The starting design is a nanobody set against a VapC family toxin from Acidobacteriota, the toxin of a type II toxin-antitoxin system.

Target: MSILLDTHVFIWAIGGENRLSKTARTLLEDPDEIIFLSAASSWEIAIKWSKGALDLPGNPGTFIPEAIAAARISKLSITIRDSCYVADLPFHHKDPFDRLLIAQAQANDLRIFTNDRSFKKYDVDVFWV

Starting nanobody: QVQLQESGGGLVQAGGSLRLSCAASGTTINFNNMGWYRQAPGKERELVAGILFRSITSYADSVKSRFTISRDNAKNTVYLQMNSLKPEDTAVYYCAAYGFDGGIMLYWGQGTQVTVSS

Predicted starting complex, target first:
């Protein structure tokens, strides 16, 4: 089962954050694991960067594609079907980016790496980081 | 405060070898994503070699097969082994590391001079 990163786990992995568990780091460092970053996450990052709420080494339009290519993280595009599927999710929380990640994880049979307890309320495979 | 300290630079003859070291000190920042950059006179700083959290290494085409990046996580230290050195490798070499501080931050060392004589 391939991995889908939530947005802050991606930031932590690239930034070398110590709060990732040893087990999470071992899985993310395994070259045989297939890891995805959703366009929903890059969109959220770009918004936060443009508002000054998230620092990056450079413009996300350059930084994110280079970082995912270098780390061999796979791209996950958002389809119209993905975005509409959000309508079928129960309302356990309100974050539109998280809800889209959940919809994509269900549609693509992906395991979400997160430390946000809200993800556990959905019918999705969650790995605590 | 995060600090990166390079060592191992110097003067070497063409065809020779040098090993650069970059020791990180300061906070508990995890340096899983580190790299070596260089800047020659009159040129832009360029990535020479990188090592990422998946132990994925990358190299500039100009140094491929001659340079090797490695990491000792217990010592929080990254190395650049430079073999078959050419005059074109003459530059100030900078260690750089990503770190987390509310976002992704790029930290730089002060640089170490590598001079390759013909």
């Amino acid at each position: 089962m391939s991995i889908l990163l939530d947005t802050h786990v991606f930031i932590w992995a690239i930034g070398g954050e110590n709060r990732l568990s040893k087990t999470a780091r071992t899985l993310l460092e395994d070259p045989d694991e297939i890891i995805f970053l959703s366009a929903a996450s890059s969109w959220e990052i770009a918004i936060k960067w443009s508002k000054g709420a998230l620092d990056l080494p450079g413009n996300p339009g350059t930084f994110i594609p280079e970082a995912i290519a270098a780390a061999r993280i796979s791209k996950l595009s958002i389809t119209i079907r993905d975005s509409c599927y959000v309508a079928d999710l129960p309302f356990h929380h309100k974050d539109p980016f998280d809800r889209l990640l959940i919809a994509q994880a269900q549609a693509n049979d992906l395991r979400i790496f997160t430390n946000d307890r809200s993800f556990k309320k959905y019918d999705v495979d969650v790995f605590w980081v | 405060q995060v600090q990166l300290q390079e060592s191992g630079g110097g003067l070497v003859q063409a065809g020779g070898s040098l090993r650069l070291s970059c020791a990180a000190s300061g906070t508990t920042i995890n340096f899983n994503n580190m790299g070596w950059y260089r800047q020659a006179p009159g040129k832009e700083r360029e990535l020479v070699a990188g090592i990422l959290f998946r132990s994925i290494t990358s190299y500039a085409d100009s140094v491929k097969s001659r340079f090797t990046i490695s990491r000792d996580n217990a010592k929080n230290t990254v190395y650049l082994q430079m073999n078959s050195l050419k005059p074109e490798d003459t530059a100030v070499y900078y260690c750089a590391a990503y770190g987390f501080d509310g976002g992704i931050m790029l930290y730089w060392g002060q640089g170490t001079q590598v001079t390759v004589s013909s």

Residues are numbered sequentially along each chain, not by an antibody scheme. All structures and outcomes here are computed predictions, not measurements.

The binder's CDR3 lays Y98, F100 and I104 on a largely hydrophobic surface that includes target I11, W12, I14, G15, P57 and F63. In CDR2, F53 rests against target A13, I14, L28, A71 and I73, while R54 hydrogen bonds to the backbone of target L28, D30, E33, A71 and R72. CDR1 adds hydrogen bonds from N33 to the backbone of target A13 and I14. This design is the current lead at the outset.

The first candidate is I104M. Binder I104 sits among target I11, I14, G15, L56, P57 and F63, and its backbone pairs with that of target D55. Against the current lead, the I104M variant loses heavily on predicted affinity. No reliable pose emerges, so there are no new contacts to inspect. Methionine is also hydrophobic, which suggests that shape matters here and that a long, flexible chain fills the site less well than a branched one.

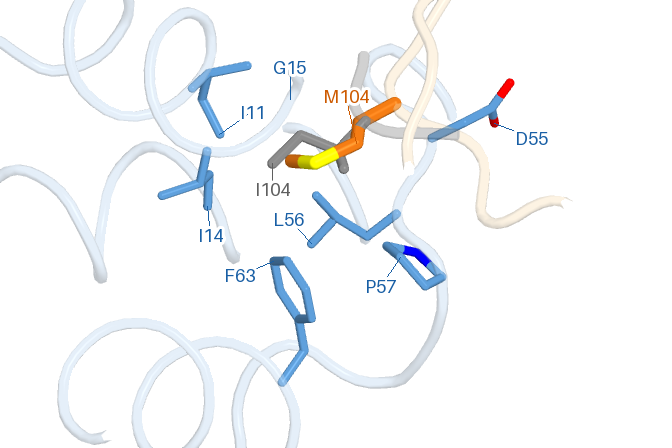
I104M beside target I11, I14, G15, D55, L56, P57 and F63, with the old side chain in gray, the new one in orange and target residues in blue. These views use one predicted model apiece and draw its polar contacts as dashes; only those that persist from model to model count as bonds in the text.

F100R replaces a ring that lies against target I11, W12, G15 and E17, at a position whose backbone bonds to G15. I'd call F100R a loser for predicted binding. The arginine forms a salt bridge with target E17, and binder G102 gains a backbone bond to target D55. However, the G15 contacts disappear and the new positive charge sits near target R19, which probably outweighs the gains.

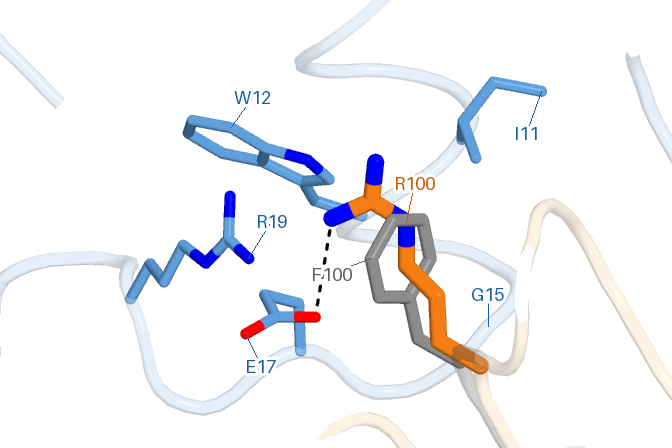
F100R with target I11, W12, G15, E17 and R19.

Y98E changes the CDR3 tyrosine that covers target I14, P57 and F63. Modelled binding after Y98E is far weaker, and the binder cannot be placed with confidence. A carboxylate would give up water to lie on these nonpolar residues and get little in return, so the site likely needs the tyrosine's hydrophobic face.

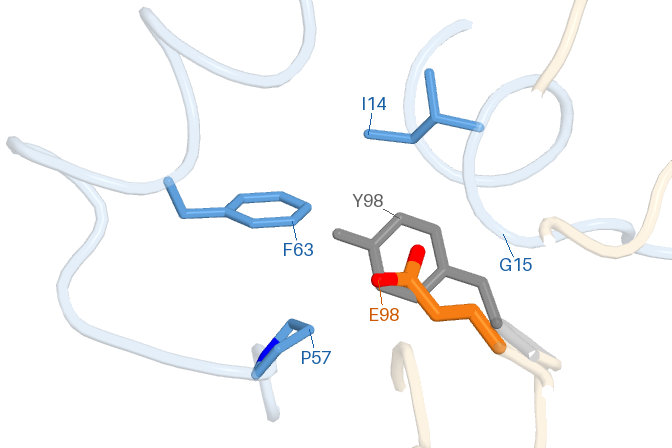
Y98E with target I14, G15, P57 and F63.

F53D+G102V alters two loops. Binder F53 nestles against target A13, I14, L28, A71 and I73, whereas G102 only grazes target L54. The binder with F53D+G102V should bind much less avidly than the current lead. Its placement is uncertain. Putting a charge into the hydrophobic seat of F53 is a plausible cause, but valine could also disturb the CDR3 turn, and the two effects cannot be separated.

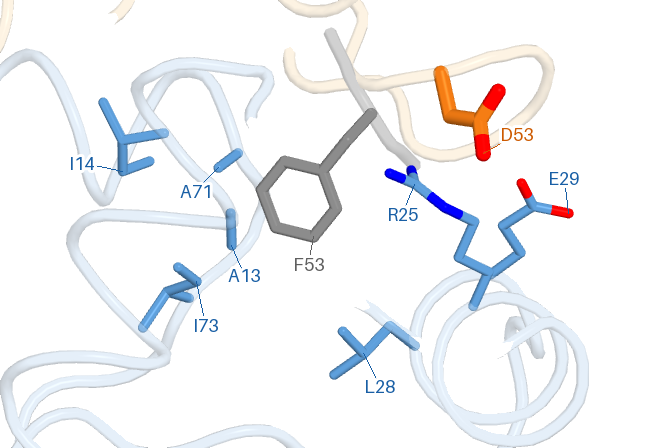
F53D with target A13, I14, R25, L28, E29, A71 and I73.

G99L+G103L replaces two CDR3 glycines with little direct contact: G99 brushes target G15, and G103 brushes target L54 and D55. Against the current lead, this variant loses by a wide margin in predicted affinity. The prediction settles on no dependable complex. One or both leucines may crowd the loop or prevent a backbone shape that glycine allows.

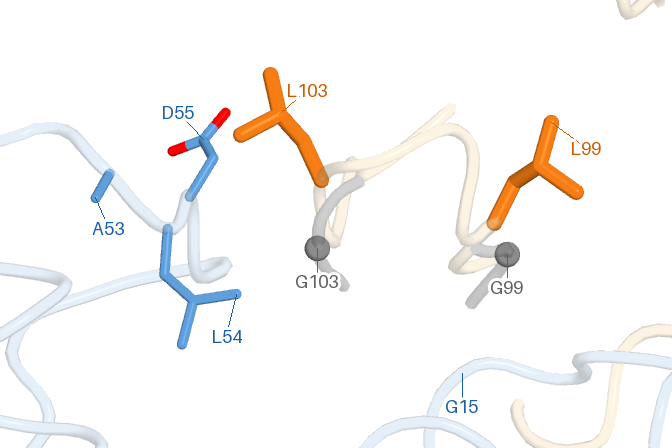
G99L+G103L with target G15, A53, L54 and D55.

F100H+G102N returns to the binder ring on target I11, W12, G15 and E17, and to the glycine beside target L54. I'd call the pair neutral for predicted binding. H100 keeps the backbone bond to target G15 and hydrogen bonds to E17, but no longer packs against I11 or W12. Binder N102 bonds to the backbone of target A53 and pairs its own backbone with D55. The polar gains may offset the lost packing, and the starting design remains the lead.

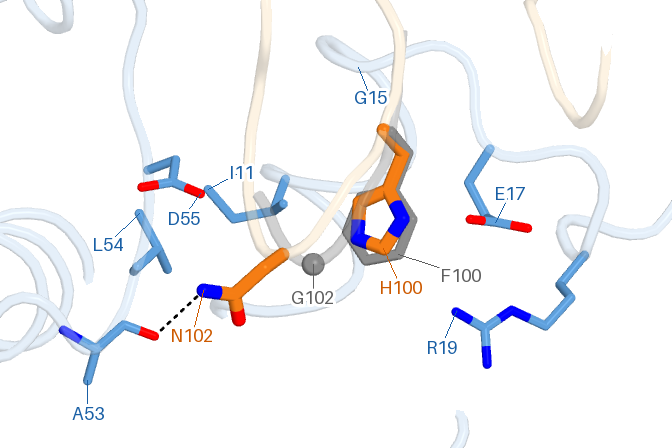
F100H+G102N with target I11, G15, E17, R19, A53, L54 and D55.

R54S+F100M changes two well-connected binder residues. R54 bonds to the target backbone around L28 to E33 and at A71 and R72, while F100 covers the patch around target W12 and G15. Predicted binding after R54S+F100M is far stronger. S54 hydrogen bonds to target E29, and M100 lies on target W12, G15 and E17.

The rest of the interface shifts too. Binder N32 picks up hydrogen bonds to target G16 and N18, F53 leaves target I14 and A71 and meets G16, and L52 leaves target A70. The binder may be settling into a better overall fit, though neither replacement can be credited alone. Both are carried forward in the new lead.

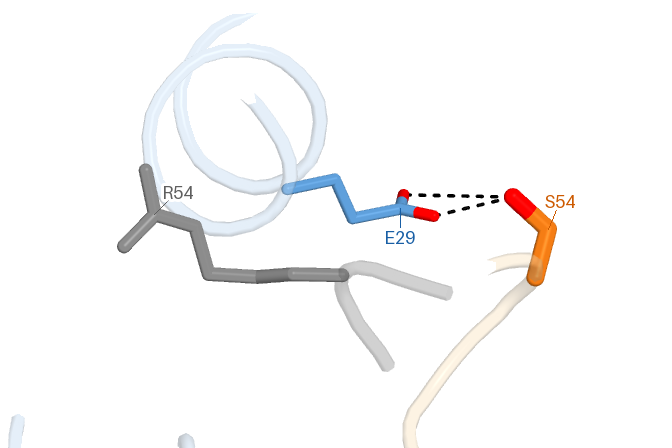
R54S beside target E29, with the old binder laid onto the new pose.

I56R+I104L comes next. In the current lead, binder I56 touches target E29 and A71, and I104 sits on target I11, I14, G15, P57 and F63. The binder with I56R+I104L should bind more avidly than that lead. R56 hydrogen bonds to the backbone of target D30, E33, A71 and R72, much of the site that R54 once held. Backbone carbonyls are good partners for arginine, which may compensate for the nearby positive charge of target R72.

L104 keeps a branched hydrocarbon against target I14, L56, P57 and F63, along with the backbone bond to D55. Framework L47 now reaches target A69 and A70, while binder N32 loses its bonds to target G16 and N18, and N33 its bond to A13. The pair is kept, with each one's share of the gain unknown.

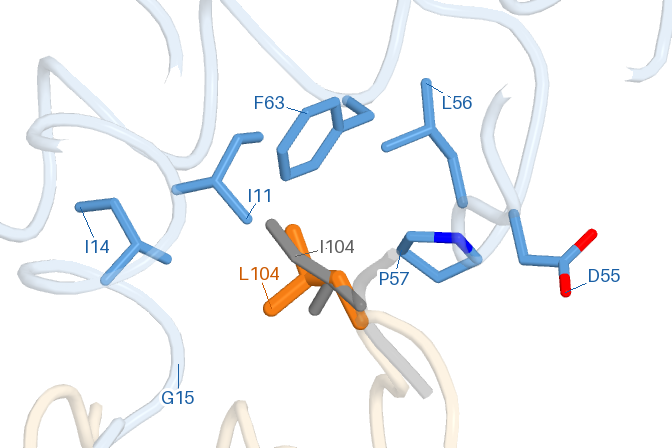
I104L with target I11, I14, G15, D55, L56, P57 and F63.

G50A adds a methyl group to a CDR2 position that only just reaches target A70. Against the current lead, the G50A variant loses badly on predicted affinity. No convincing pose is found. The sparse contact does not explain so large an effect, though a methyl might crowd neighbouring binder residues or obstruct the approach to the target helix.

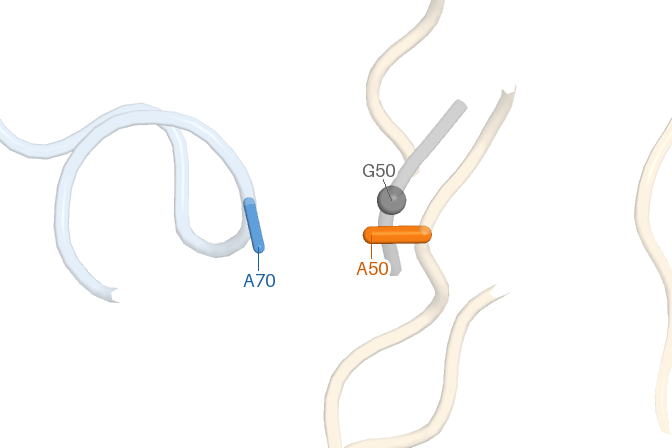
G50A beside target A70.

S54F+L104N replaces the binder serine that bonds to target E29 and the leucine seated on target I14, L56, P57 and F63. I'd call this pair a major loser for predicted binding. The complex is too uncertain to read contacts from. A polar amide is a poor match for the leucine's hydrophobic site, but the bulky ring at 54 may contribute as well.

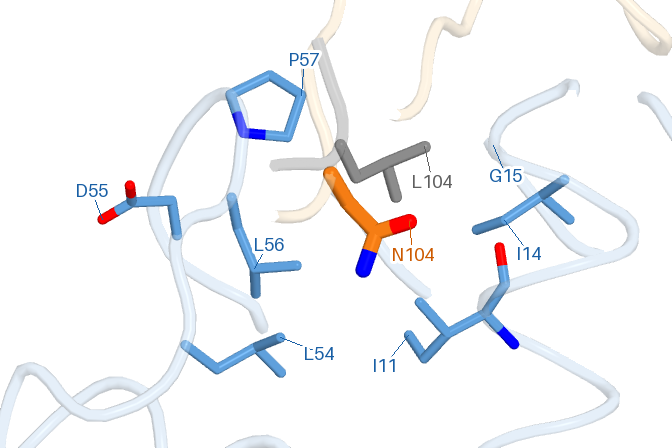
L104N with target I11, I14, G15, L54, D55, L56 and P57.

R56M changes only the binder arginine that lies along target E29, I35 and R72 and bonds to the surrounding backbone. Computed binding after R56M is far weaker. Methionine still touches target E29, D30, P31 and R72, and binder F53 gains contact with target A13, but the arginine's hydrogen bonds are gone. Since removing the like charge beside R72 does not make up for this, those bonds appear to be what the site rewards.

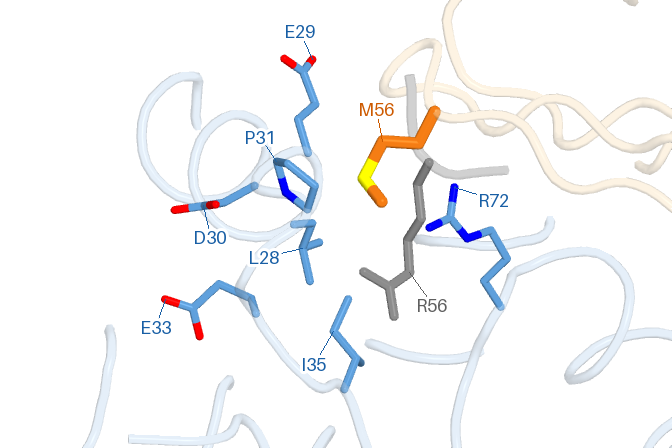
R56M with target L28, E29, D30, P31, E33, I35 and R72.

I51L+S54T makes conservative changes to binder I51, which scarcely meets target A70, and S54, which bonds to target E29. The binder with I51L+S54T should bind about as avidly as the current lead. L51 stays peripheral, and T54 bonds to E29 through both side chain and backbone. The chemistry is little altered, which fits the outcome, and the lead stands.

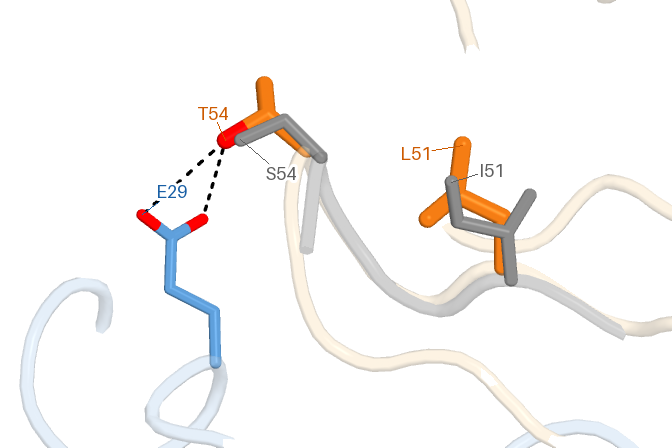
I51L+S54T, with target E29 drawn.

S54E+G99V again replaces the serine bonded to target E29, together with the glycine that skims target G15. Against the current lead, this variant ties on predicted affinity and is not kept. E54 rests against E29 and bonds to it through its own backbone, while V99 still hardly touches G15. Binder S55 loses its bond to E29, and F53 gains contact with target A13. Position 54 seems permissive, and the tolerated valine hints that the earlier double-leucine result arose from position 103 or from leucine's greater size.

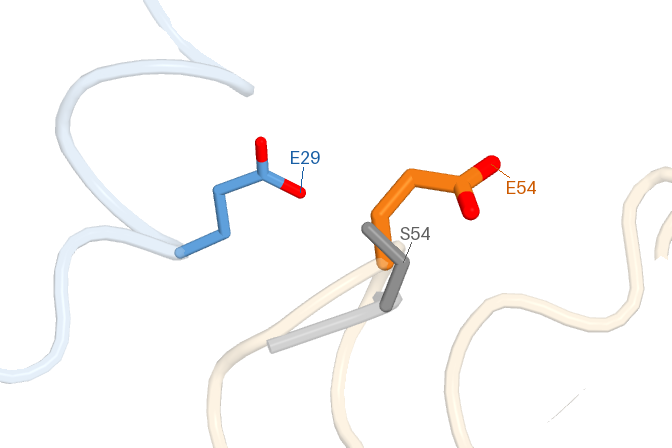
S54E beside target E29.

N33L replaces a CDR1 asparagine that, in the current lead, simply leans on target I14. I'd call N33L a winner for predicted binding. The leucine keeps I14 and extends to target A67, A70 and A71. Binder S58 also gains contact with A70, while S54 loses its bond to target E29. The likely benefit is that a polar group no longer making its original hydrogen bonds gives way to a side chain that matches its nonpolar surroundings. N33L joins the lead.

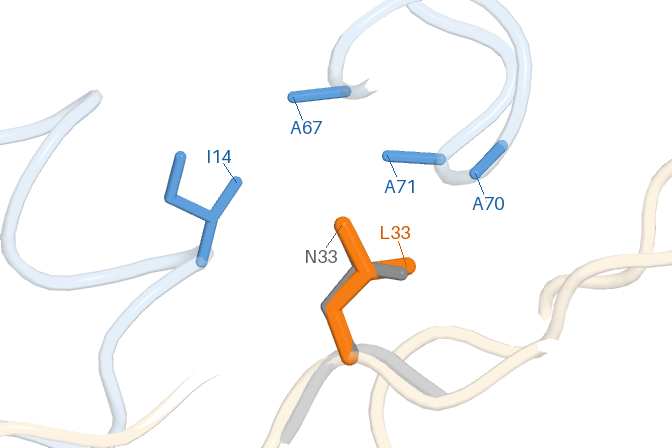
N33L with target I14, A67, A70 and A71.

S55I changes a CDR2 serine that bonds to the backbone of target E29. Predicted binding after S55I is about the same. Isoleucine gives up the bond and rests on target E29 and P31, apparently an even exchange, so the serine stays.

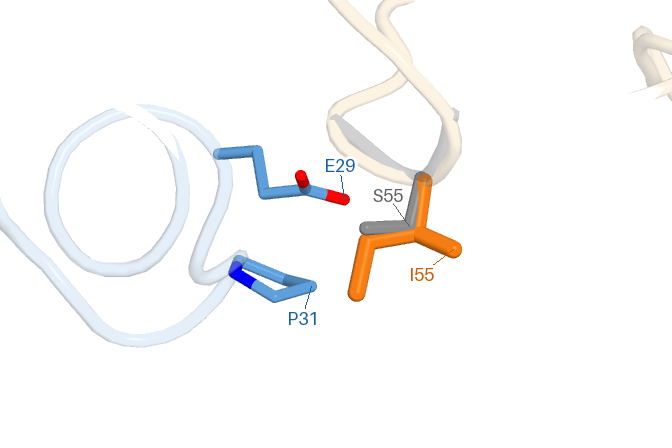
S55I with target E29 and P31.

The best design overall carries N33L+R54S+I56R+F100M+I104L. It is predicted to bind far better than the start, with a confidently modelled interface.

Final nanobody: QVQLQESGGGLVQAGGSLRLSCAASGTTINFNLMGWYRQAPGKERELVAGILFSSRTSYADSVKSRFTISRDNAKNTVYLQMNSLKPEDTAVYYCAAYGMDGGLMLYWGQGTQVTVSS

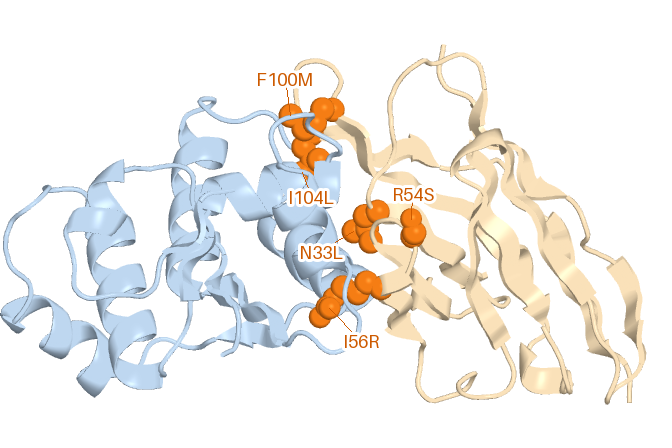
The whole final complex, with the target in pale blue, the binder in pale orange and the side chains that differ from the start as orange spheres.

The predictions favor a binder that covers the target's hydrophobic surface and anchors an arginine beside it. Binder 104 suits a branched hydrophobe, leucine or isoleucine, against target I14, L56, P57 and F63, with its backbone paired to D55. Y98 supplies an aromatic face for target F63, and leucine at 33 bridges target I14 and the alanines at 67, 70 and 71. Arginine at 56 provides the hydrogen bonds to the backbone of target D30, E33, A71 and R72. Position 100 fares best uncharged beside target G15 and E17, with methionine in the best design.

Binder 54 accepts serine, threonine or, alongside G99V, glutamate, and 55 accepts serine or isoleucine. The predictions argue against an acid at 98, arginine at 100, methionine at 56 or 104, and even alanine in place of G50. On weaker evidence from paired replacements, they also favor keeping F53 and G103 and avoiding a polar residue at 104.